Q: What is the starting design, and how does it sit?

A: It is a nanobody against a GreA/GreB family elongation factor from Nannocystis.

Target: MSGSKVQFGAKVKILNVDSKEEQTVQIVGPEEADMKQGRIAVNSPLARALLSHDVGDEVKVMMPAGSRTFRILEISYS

Starting nanobody: QVQLQESGGGLVQTGGSLRLSCKASGRTSDINTMAWSRQAPGKQREFVASINWNKGTTYYSGSVKGRFTVSRDNAKETVYLQMNDLKPEDSAVYYCAAYVKESSGRRLRLAKYWGRGTQVTVSS

Modelled complex:
């Protein structure tokens, strides 16, 4: 209906707006984080940038290699 | 459901210009982004340009940057592609796409809708 936002536990498909690469991440607790499996800690920079945003939103994330902009393509919950 | 109708394609000489239009109709209130892609014979469809519907932010492929300009007229529900300095390698069917916010059960996503395409042919 009106947009459900990114919350803890969500699987979030994101697009890097510059490279056009897509990836899916899942927001989990810090003890369940596993970058190789796409599970990111809820307190990580990427997760914090994604939380509370809607499909179609663009978010900026400050990373060691510089700023990245992602667009949220899909949000799902199991 | 969103329907897309491209127009403005045709035959043009190298160095020439064309302006493509894409009119959106149907449930257009949830459009997030409009985009142009193209497909030449024997090649995969490739991204050309896009524009965020509300913010107006634009993105271009490297092959067209500086020569093509995407723009929109929200009141007419239309997106445009101004193509300047056309080259034979720009010849393709140009497709309009719309990315629309949709929900289904426990999934929220940008659903993609395609137009039928318009042929652009650039002669030597």
């Amino acid at each position: 209906m009106s947009g459900s936002k990114v919350q803890f536990g969500a699987k979030v498909k994101i697009l890097n707006v510059d490279s056009k690469e897509e990836q899916t991440v899942q927001i989990v607790g810090p003890e369940e984080a596993d970058m190789k499996q796409g599970r990111i800690a809820v307190n990580s920079p990427l997760a914090r940038a994604l939380l509370s945003h809607d499909v179609g939103d663009e978010v900026k994330v400050m990373m060691p290699a510089g700023s990245r902009t992602f667009r949220i393509l899909e949000i799902s919950y199991s | 459901q969103v329907q897309l109708q491209e127009s403005g394609g045709g035959l043009v000489q190298t160095g020439g210009s064309l302006r493509l239009s894409c009119k959106a109709s149907g449930r257009t209130s949830d459009i997030n982004t409009m985009a142009w892609s193209r497909q030449a014979p024997g090649k995969q469809r490739e991204f050309v340009a896009s524009i965020n519907w509300n913010k107006g932010t634009t993105y271009y492929s490297g092959s067209v940057k500086g020569r093509f300009t995407v723009s929109r007229d929200n009141a007419k529900e239309t997106v445009y592609l101004q193509m300047n300095d056309l080259k034979p390698e720009d010849s393709a069917v140009y497709y309009c796409a719309a990315y629309v916010k949709e929900s289904s059960g426990r999934r929220l996503r940008l659903a993609k809708y395609w137009g039928r395409g318009t042929q652009v042919t650039v002669s030597s």

All structures and binding effects here are predicted from modelled interfaces, not measured. Numbering is sequential along each chain, without an antibody scheme.

The nanobody's CDR3 follows a target strand, with Arg106, Leu108 and Leu110 making backbone hydrogen bonds to the target's Tyr77, Ile75 and Leu73. Its Arg107 and Lys101 form salt bridges with the target's Glu74 and Asp54, while its Asn32, Phe47 and Tyr59 add further contacts. Each trial alters the working design, the best nanobody so far.

Q: Is Leu108 to Trp predicted to be an improvement?

A: Yes, a large one. Leucine rests against the target's Ser4. Tryptophan keeps that contact and the backbone bond while reaching Gly3 and Tyr77, so its broad ring probably covers surface that leucine leaves open. It is carried forward.

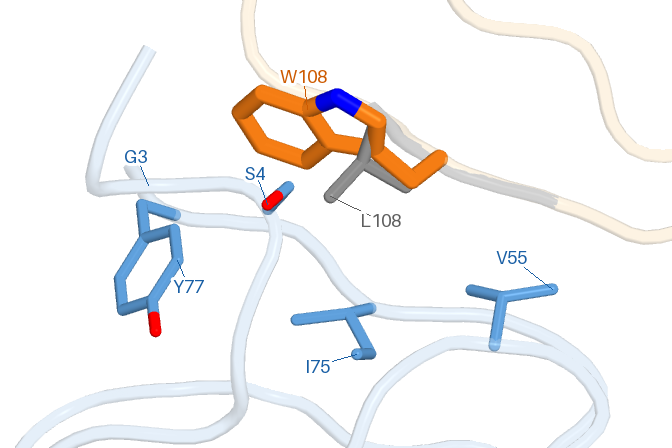
Leu108 to Trp beside target Gly3, Ser4 and Tyr77, with the old side chain gray, the new one orange and target residues blue. Throughout, dashed lines are the polar contacts of just the one model drawn; the text follows the consensus of the predictions, so the two can differ.

Q: With Ala111 to Glu, is the predicted binder stronger or weaker?

A: Neither; it is comparable. Neither side chain at this CDR3 position holds a contact, though Arg106 loses its hydrogen bond to the target's Ser78. Alanine stays.

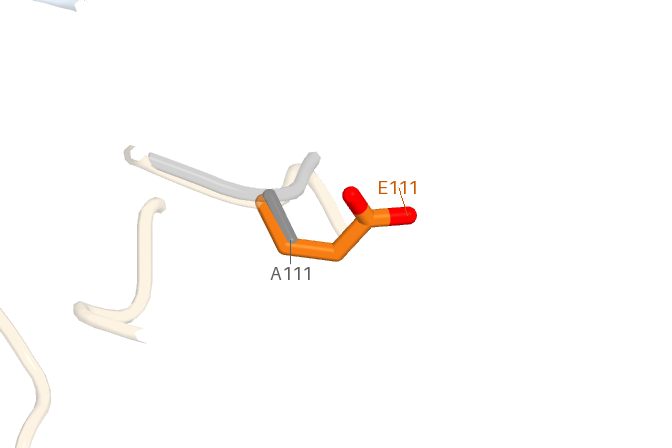
Ala111 to Glu, with no target residue near enough to draw.

Q: Would the predictions prefer Tyr59 to Arg, in CDR2?

A: No, it is about level. Tyrosine lies against the target's Val17 and hydrogen-bonds to Glu58. Arginine makes a salt bridge with Glu58, but leaves Val17 and approaches the target's positive Arg71. The nanobody's Asn32, Phe47 and Leu110 also lose contacts. Gains and losses may cancel, and tyrosine stays.

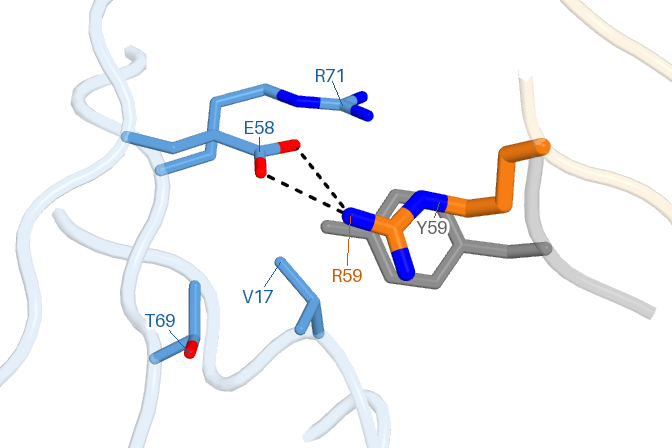
Tyr59 to Arg near target Val17, Glu58 and Arg71.

Q: Which way does predicted binding move with Tyr59 to Ile plus Arg109 to Lys?

A: Sharply downward. Isoleucine cannot hydrogen-bond to the target's Glu58 and only grazes it, while lysine keeps arginine's contact with the target's Glu74. Position 59 is the likelier cause, but neither substitution is isolated.

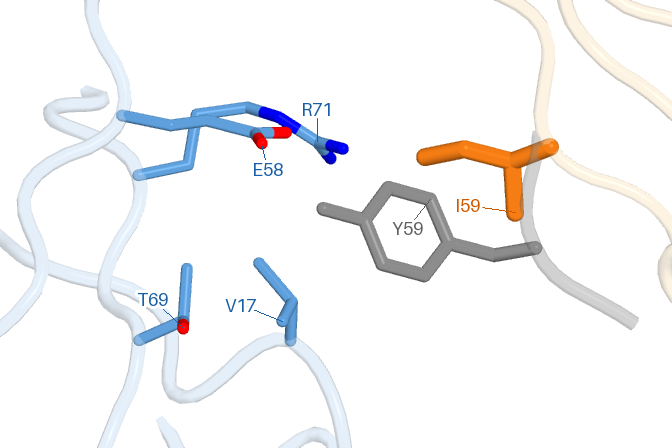
Tyr59 to Ile near target Val17, Glu58 and Arg71.

Q: Do Thr33 to Ile, Arg106 to Glu and Arg107 to Lys improve, impair or maintain binding?

A: They are predicted to impair it greatly. Ile33, in CDR1, gains contact with the target's Arg71, and Lys107 preserves the Glu74 salt bridge. Glu106 retains backbone pairing with the target's Tyr77 but loses arginine's other contacts with Tyr77 and Ser78, which may contribute.

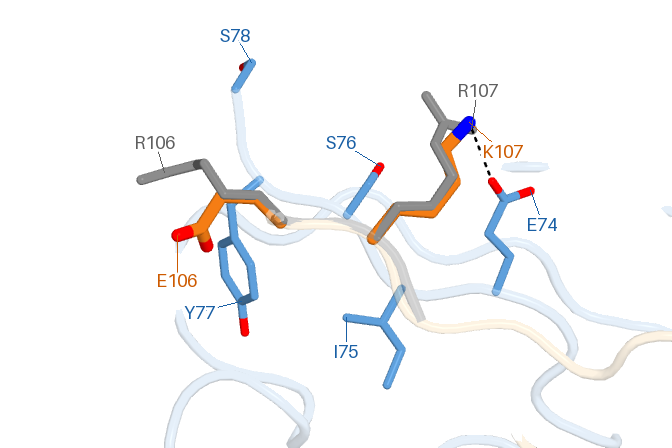
Arg106 to Glu and Arg107 to Lys along target Glu74 through Ser78.

Q: Is Trp108 to Gln predicted to improve on the working design?

A: No, it is a step backward. Glutamine keeps the backbone bond and touches the target's Gly3, Ser4 and Val55, but misses Tyr77. Tryptophan's extra reach appears to matter.

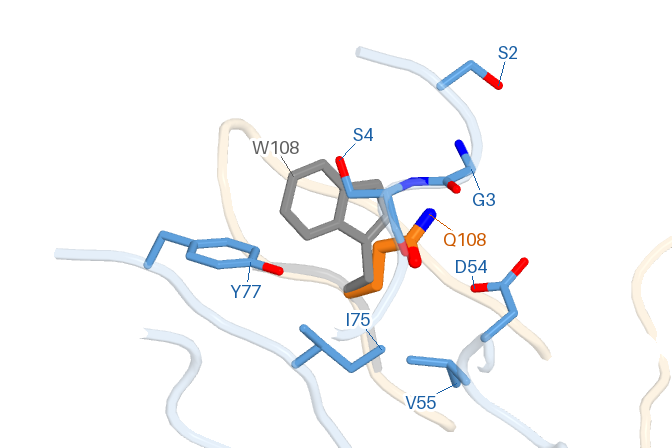
Trp108 to Gln near target Gly3, Ser4, Val55 and Tyr77.

Q: Would Arg109 to Thr give a stronger or weaker binder?

A: Weaker, by prediction. Both touch the target's Glu74, so the contacts do not explain it. Losing a positive charge beside that acid is one possibility.

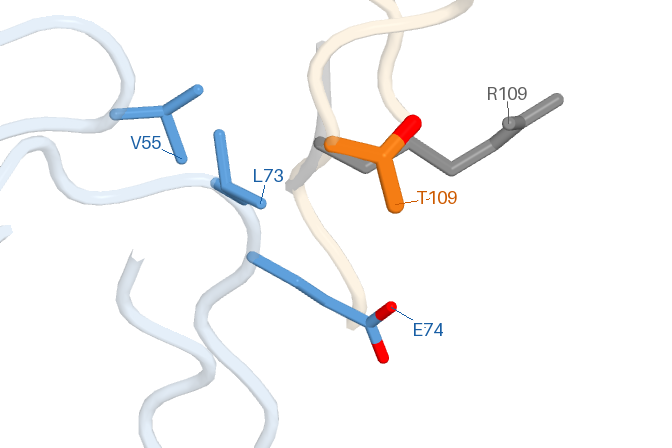
Arg109 to Thr near target Val55, Leu73 and Glu74.

Q: Would a variant with Arg106 to Lys, Arg107 to Gln and Leu110 to Asp be preferred?

A: No, the working design is predicted to bind far better, and the variant has no reliable placement. Glutamine cannot form the salt bridge to the target's Glu74, and aspartate would bring charge against its nonpolar Val55 and Leu73. Either could hurt.

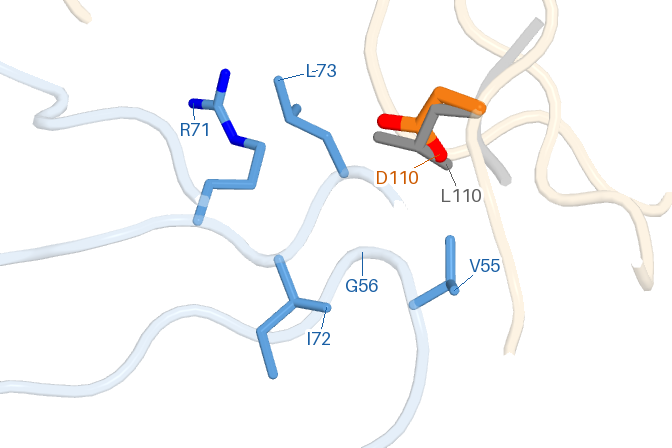
Leu110 to Asp, overlaid on the earlier pose, near target Val55, Gly56 and Leu73.

Q: Where does predicted binding go with Asn54 to Arg plus Lys112 to Arg?

A: Upward, and both are carried forward. Neither position, in CDR2 and CDR3 respectively, touches the target steadily before or after, so the contacts leave this gain unexplained.

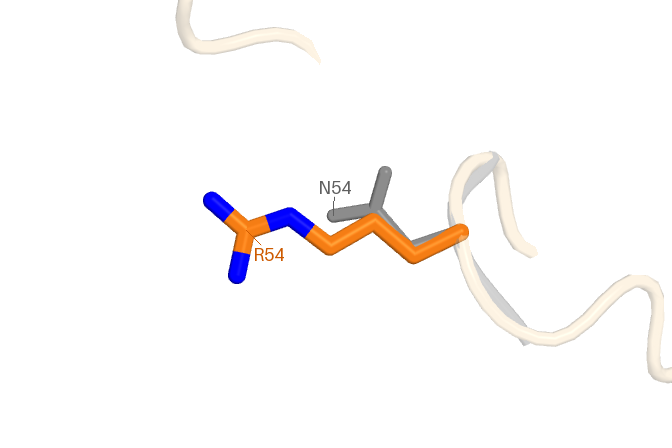
Asn54 to Arg, with no target residue within drawing range.

Q: What is the expected effect of Arg106 to Gly with Trp108 to Tyr?

A: It likely impairs binding greatly. Glycine loses the hydrogen bonds to the target's Tyr77 and may loosen the loop. Tyr108 touches the target's Gly3, Ser4 and Ile75, but also gives up Tyr77. Their separate costs are unknown.

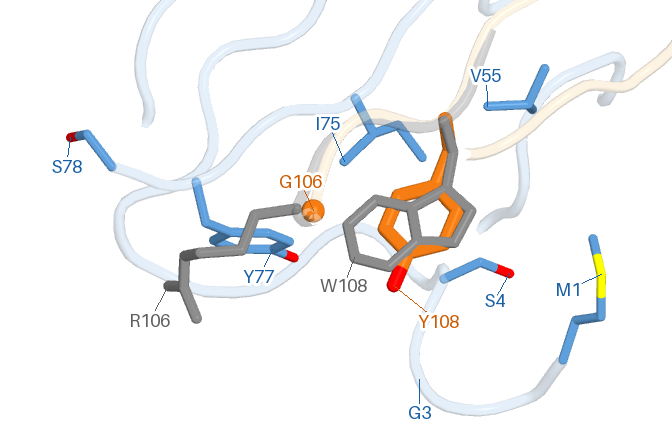
Trp108 to Tyr and Arg106 to Gly near target Gly3, Ser4, Ile75 and Tyr77.

Q: Is Thr33 to Leu with Trp108 to Tyr a predicted improvement?

A: No, a large step backward. Leucine, like threonine, only brushes the target's Arg71. Tyr108 gains a hydrogen bond to the target's Gly3 backbone but again misses Tyr77, and Arg106 and Leu110 lose contacts. Suspicion falls on tyrosine, though it is never tried alone.

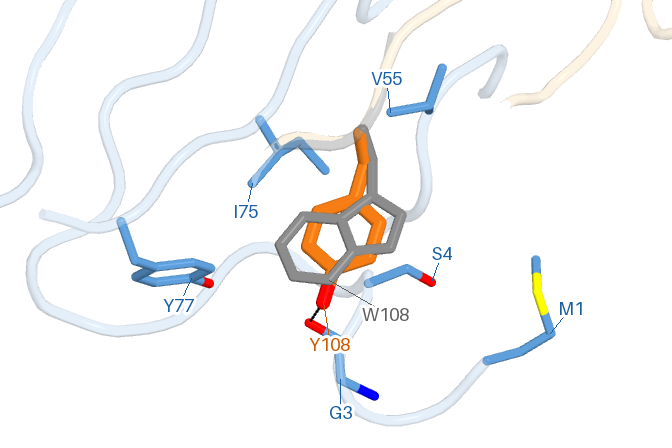
Trp108 to Tyr near target Gly3, Ser4, Ile75 and Tyr77.

Q: Do Tyr59 to Arg, Leu110 to Val and Ala111 to Glu make a stronger or weaker binder?

A: Stronger, as modelled, and all three are carried forward. Arg59 forms its salt bridge with the target's Glu58, this time keeping Val17. Val110 preserves leucine's contacts, and Glu111 has no steady partner. The nanobody's Asn32 and Asn52 gain hydrogen bonds to the target's Asp57, while Phe47 leaves its Lys20. The smaller valine may let the loops settle differently, but the gain belongs to the combination.

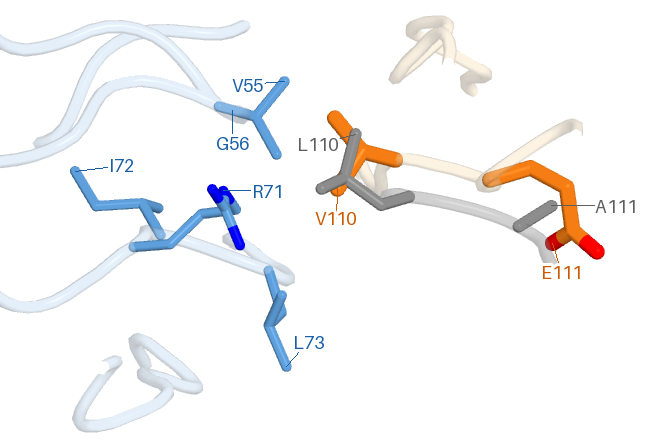
Leu110 to Val and Ala111 to Glu, with target Val55, Gly56 and Leu73.

Q: Would Asn32 to Gln with Val110 to Thr be preferred?

A: No, predicted binding is far worse, with no dependable pose. Longer glutamine might disturb Asn32's hydrogen bonds to the target's Val55 backbone and Asp57, while threonine would put a hydroxyl in a nonpolar spot.

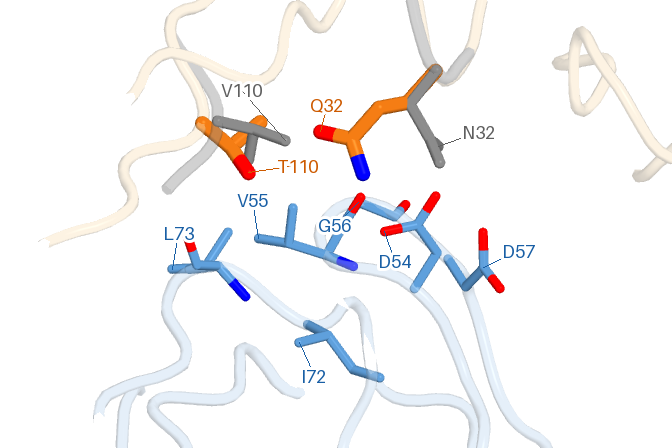
Val110 to Thr and Asn32 to Gln, overlaid on the earlier pose, near target Val55, Asp57 and Leu73.

Q: Which way do Trp108 to Asn, Arg109 to Val and Val110 to Met move predicted binding?

A: Steeply downward, and the placement becomes uncertain. They remove the ring by the target's Tyr77 and a positive charge by its Glu74, and lengthen the side chain by its Val55. No single cause can be assigned.

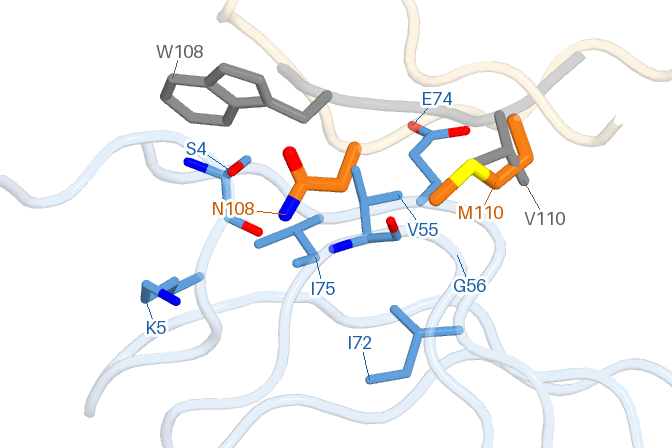
Trp108 to Asn and Val110 to Met, overlaid on the earlier pose, near target Ser4, Val55 and Ile75.

Q: Does Lys101 to Asn improve, impair or maintain binding?

A: A severe impairment is predicted, with no trustworthy pose. This CDR3 lysine forms a salt bridge with the target's Asp54 and lies against Val55. Short, neutral asparagine probably cannot replace that anchor.

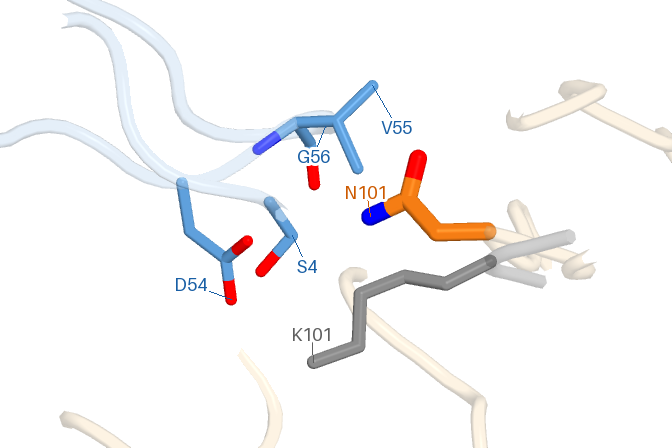
Lys101 to Asn, overlaid on the earlier pose, near target Asp54 and Val55.

Q: Are Ser50 to Tyr, Asn52 to Gln and Tyr99 to Lys together a predicted improvement?

A: No, a major setback. In CDR2, Tyr50 gains a hydrogen bond to the target's Glu58, but Gln52 loses the one to Asp57. In CDR3, Lys99 replaces a ring resting on the target's Arg71 with a like charge. Asn32 and Arg59 lose contacts too, so the damage may be shared.

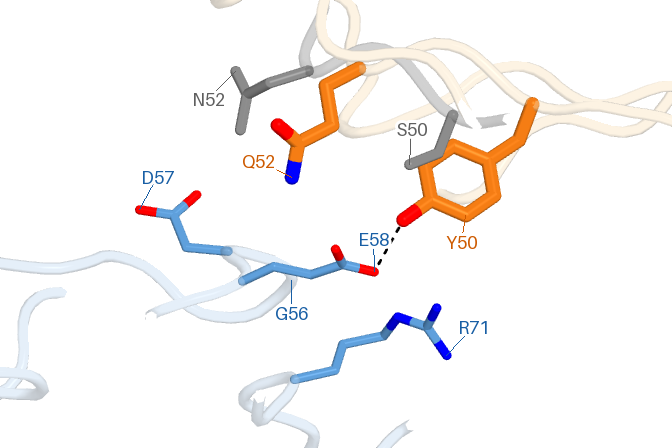
Asn52 to Gln and Ser50 to Tyr near target Asp57, Glu58 and Arg71.

Q: Would Val110 to Trp make a stronger or weaker binder?

A: Much weaker in the prediction, with no clear way to dock. Valine nestles against the target's Val55, Gly56 and Leu73, where tryptophan is probably too bulky.

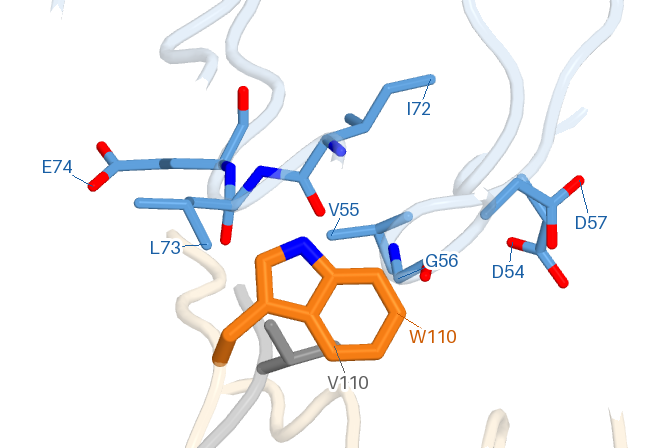
Val110 to Trp, overlaid on the earlier pose, near target Val55, Gly56 and Leu73.

Q: Would Ser50 to Glu be preferred?

A: No, the working design is predicted to bind better. Serine only skims the target's Glu58. Glutamate gains a salt bridge with the target's Arg71 but sits close to Glu58, and that repulsion may outweigh the gain.

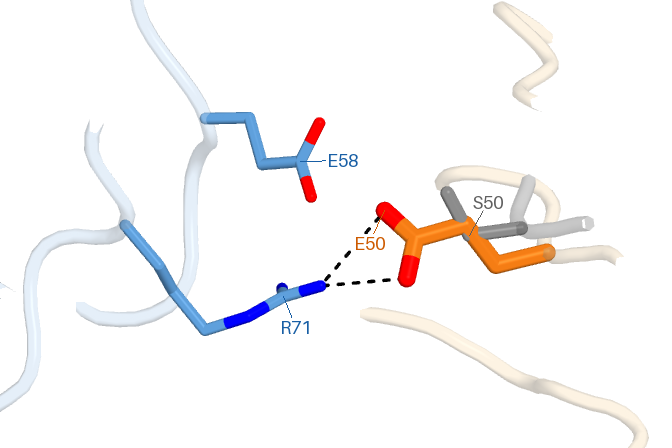
Ser50 to Glu near target Glu58 and Arg71.

Q: Which design comes out best?

A: The one carrying Asn54 to Arg, Tyr59 to Arg, Leu108 to Trp, Leu110 to Val, Ala111 to Glu and Lys112 to Arg. It is predicted to bind far better than the start, with a confidently modelled interface.

Final nanobody: QVQLQESGGGLVQTGGSLRLSCKASGRTSDINTMAWSRQAPGKQREFVASINWRKGTTRYSGSVKGRFTVSRDNAKETVYLQMNDLKPEDSAVYYCAAYVKESSGRRWRVERYWGRGTQVTVSS

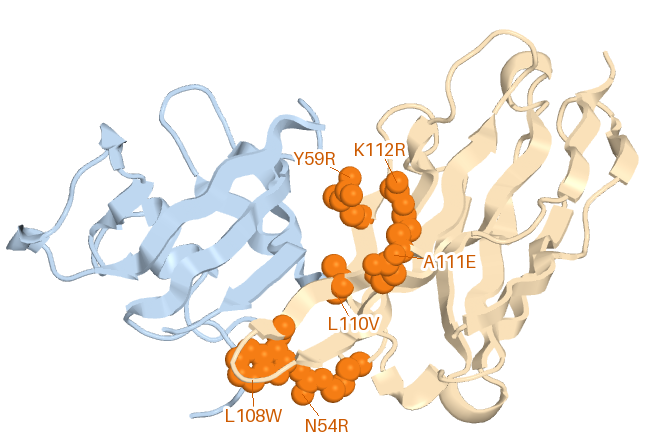
The final complex, with the target pale blue, the nanobody pale orange and side chains that differ from the start as orange spheres.

Q: What does this target want from a binder?

A: The predictions favor CDR3 backbone pairing along the target's Leu73 to Tyr77, with tryptophan at nanobody position 108 reaching Tyr77 and a modest nonpolar side chain, valine or leucine, at 110. They favor positive nanobody residues facing target acids: Lys101 by Asp54, and Arg107 and Arg109 by Glu74.

The best design also keeps Arg106 on the target's Tyr77, Tyr99 on its Arg71, and Asn32, Asn52 and Lys55 by its Asp57. Position 59 seems to suit a hydrogen-bond donor that reaches the target's Glu58.

The predictions disfavor smaller side chains at 108, great bulk at 110, losing the charge at 101 or 109, and glutamate at 50. Polar residues at 110 also look unpromising, though they appear only alongside other substitutions.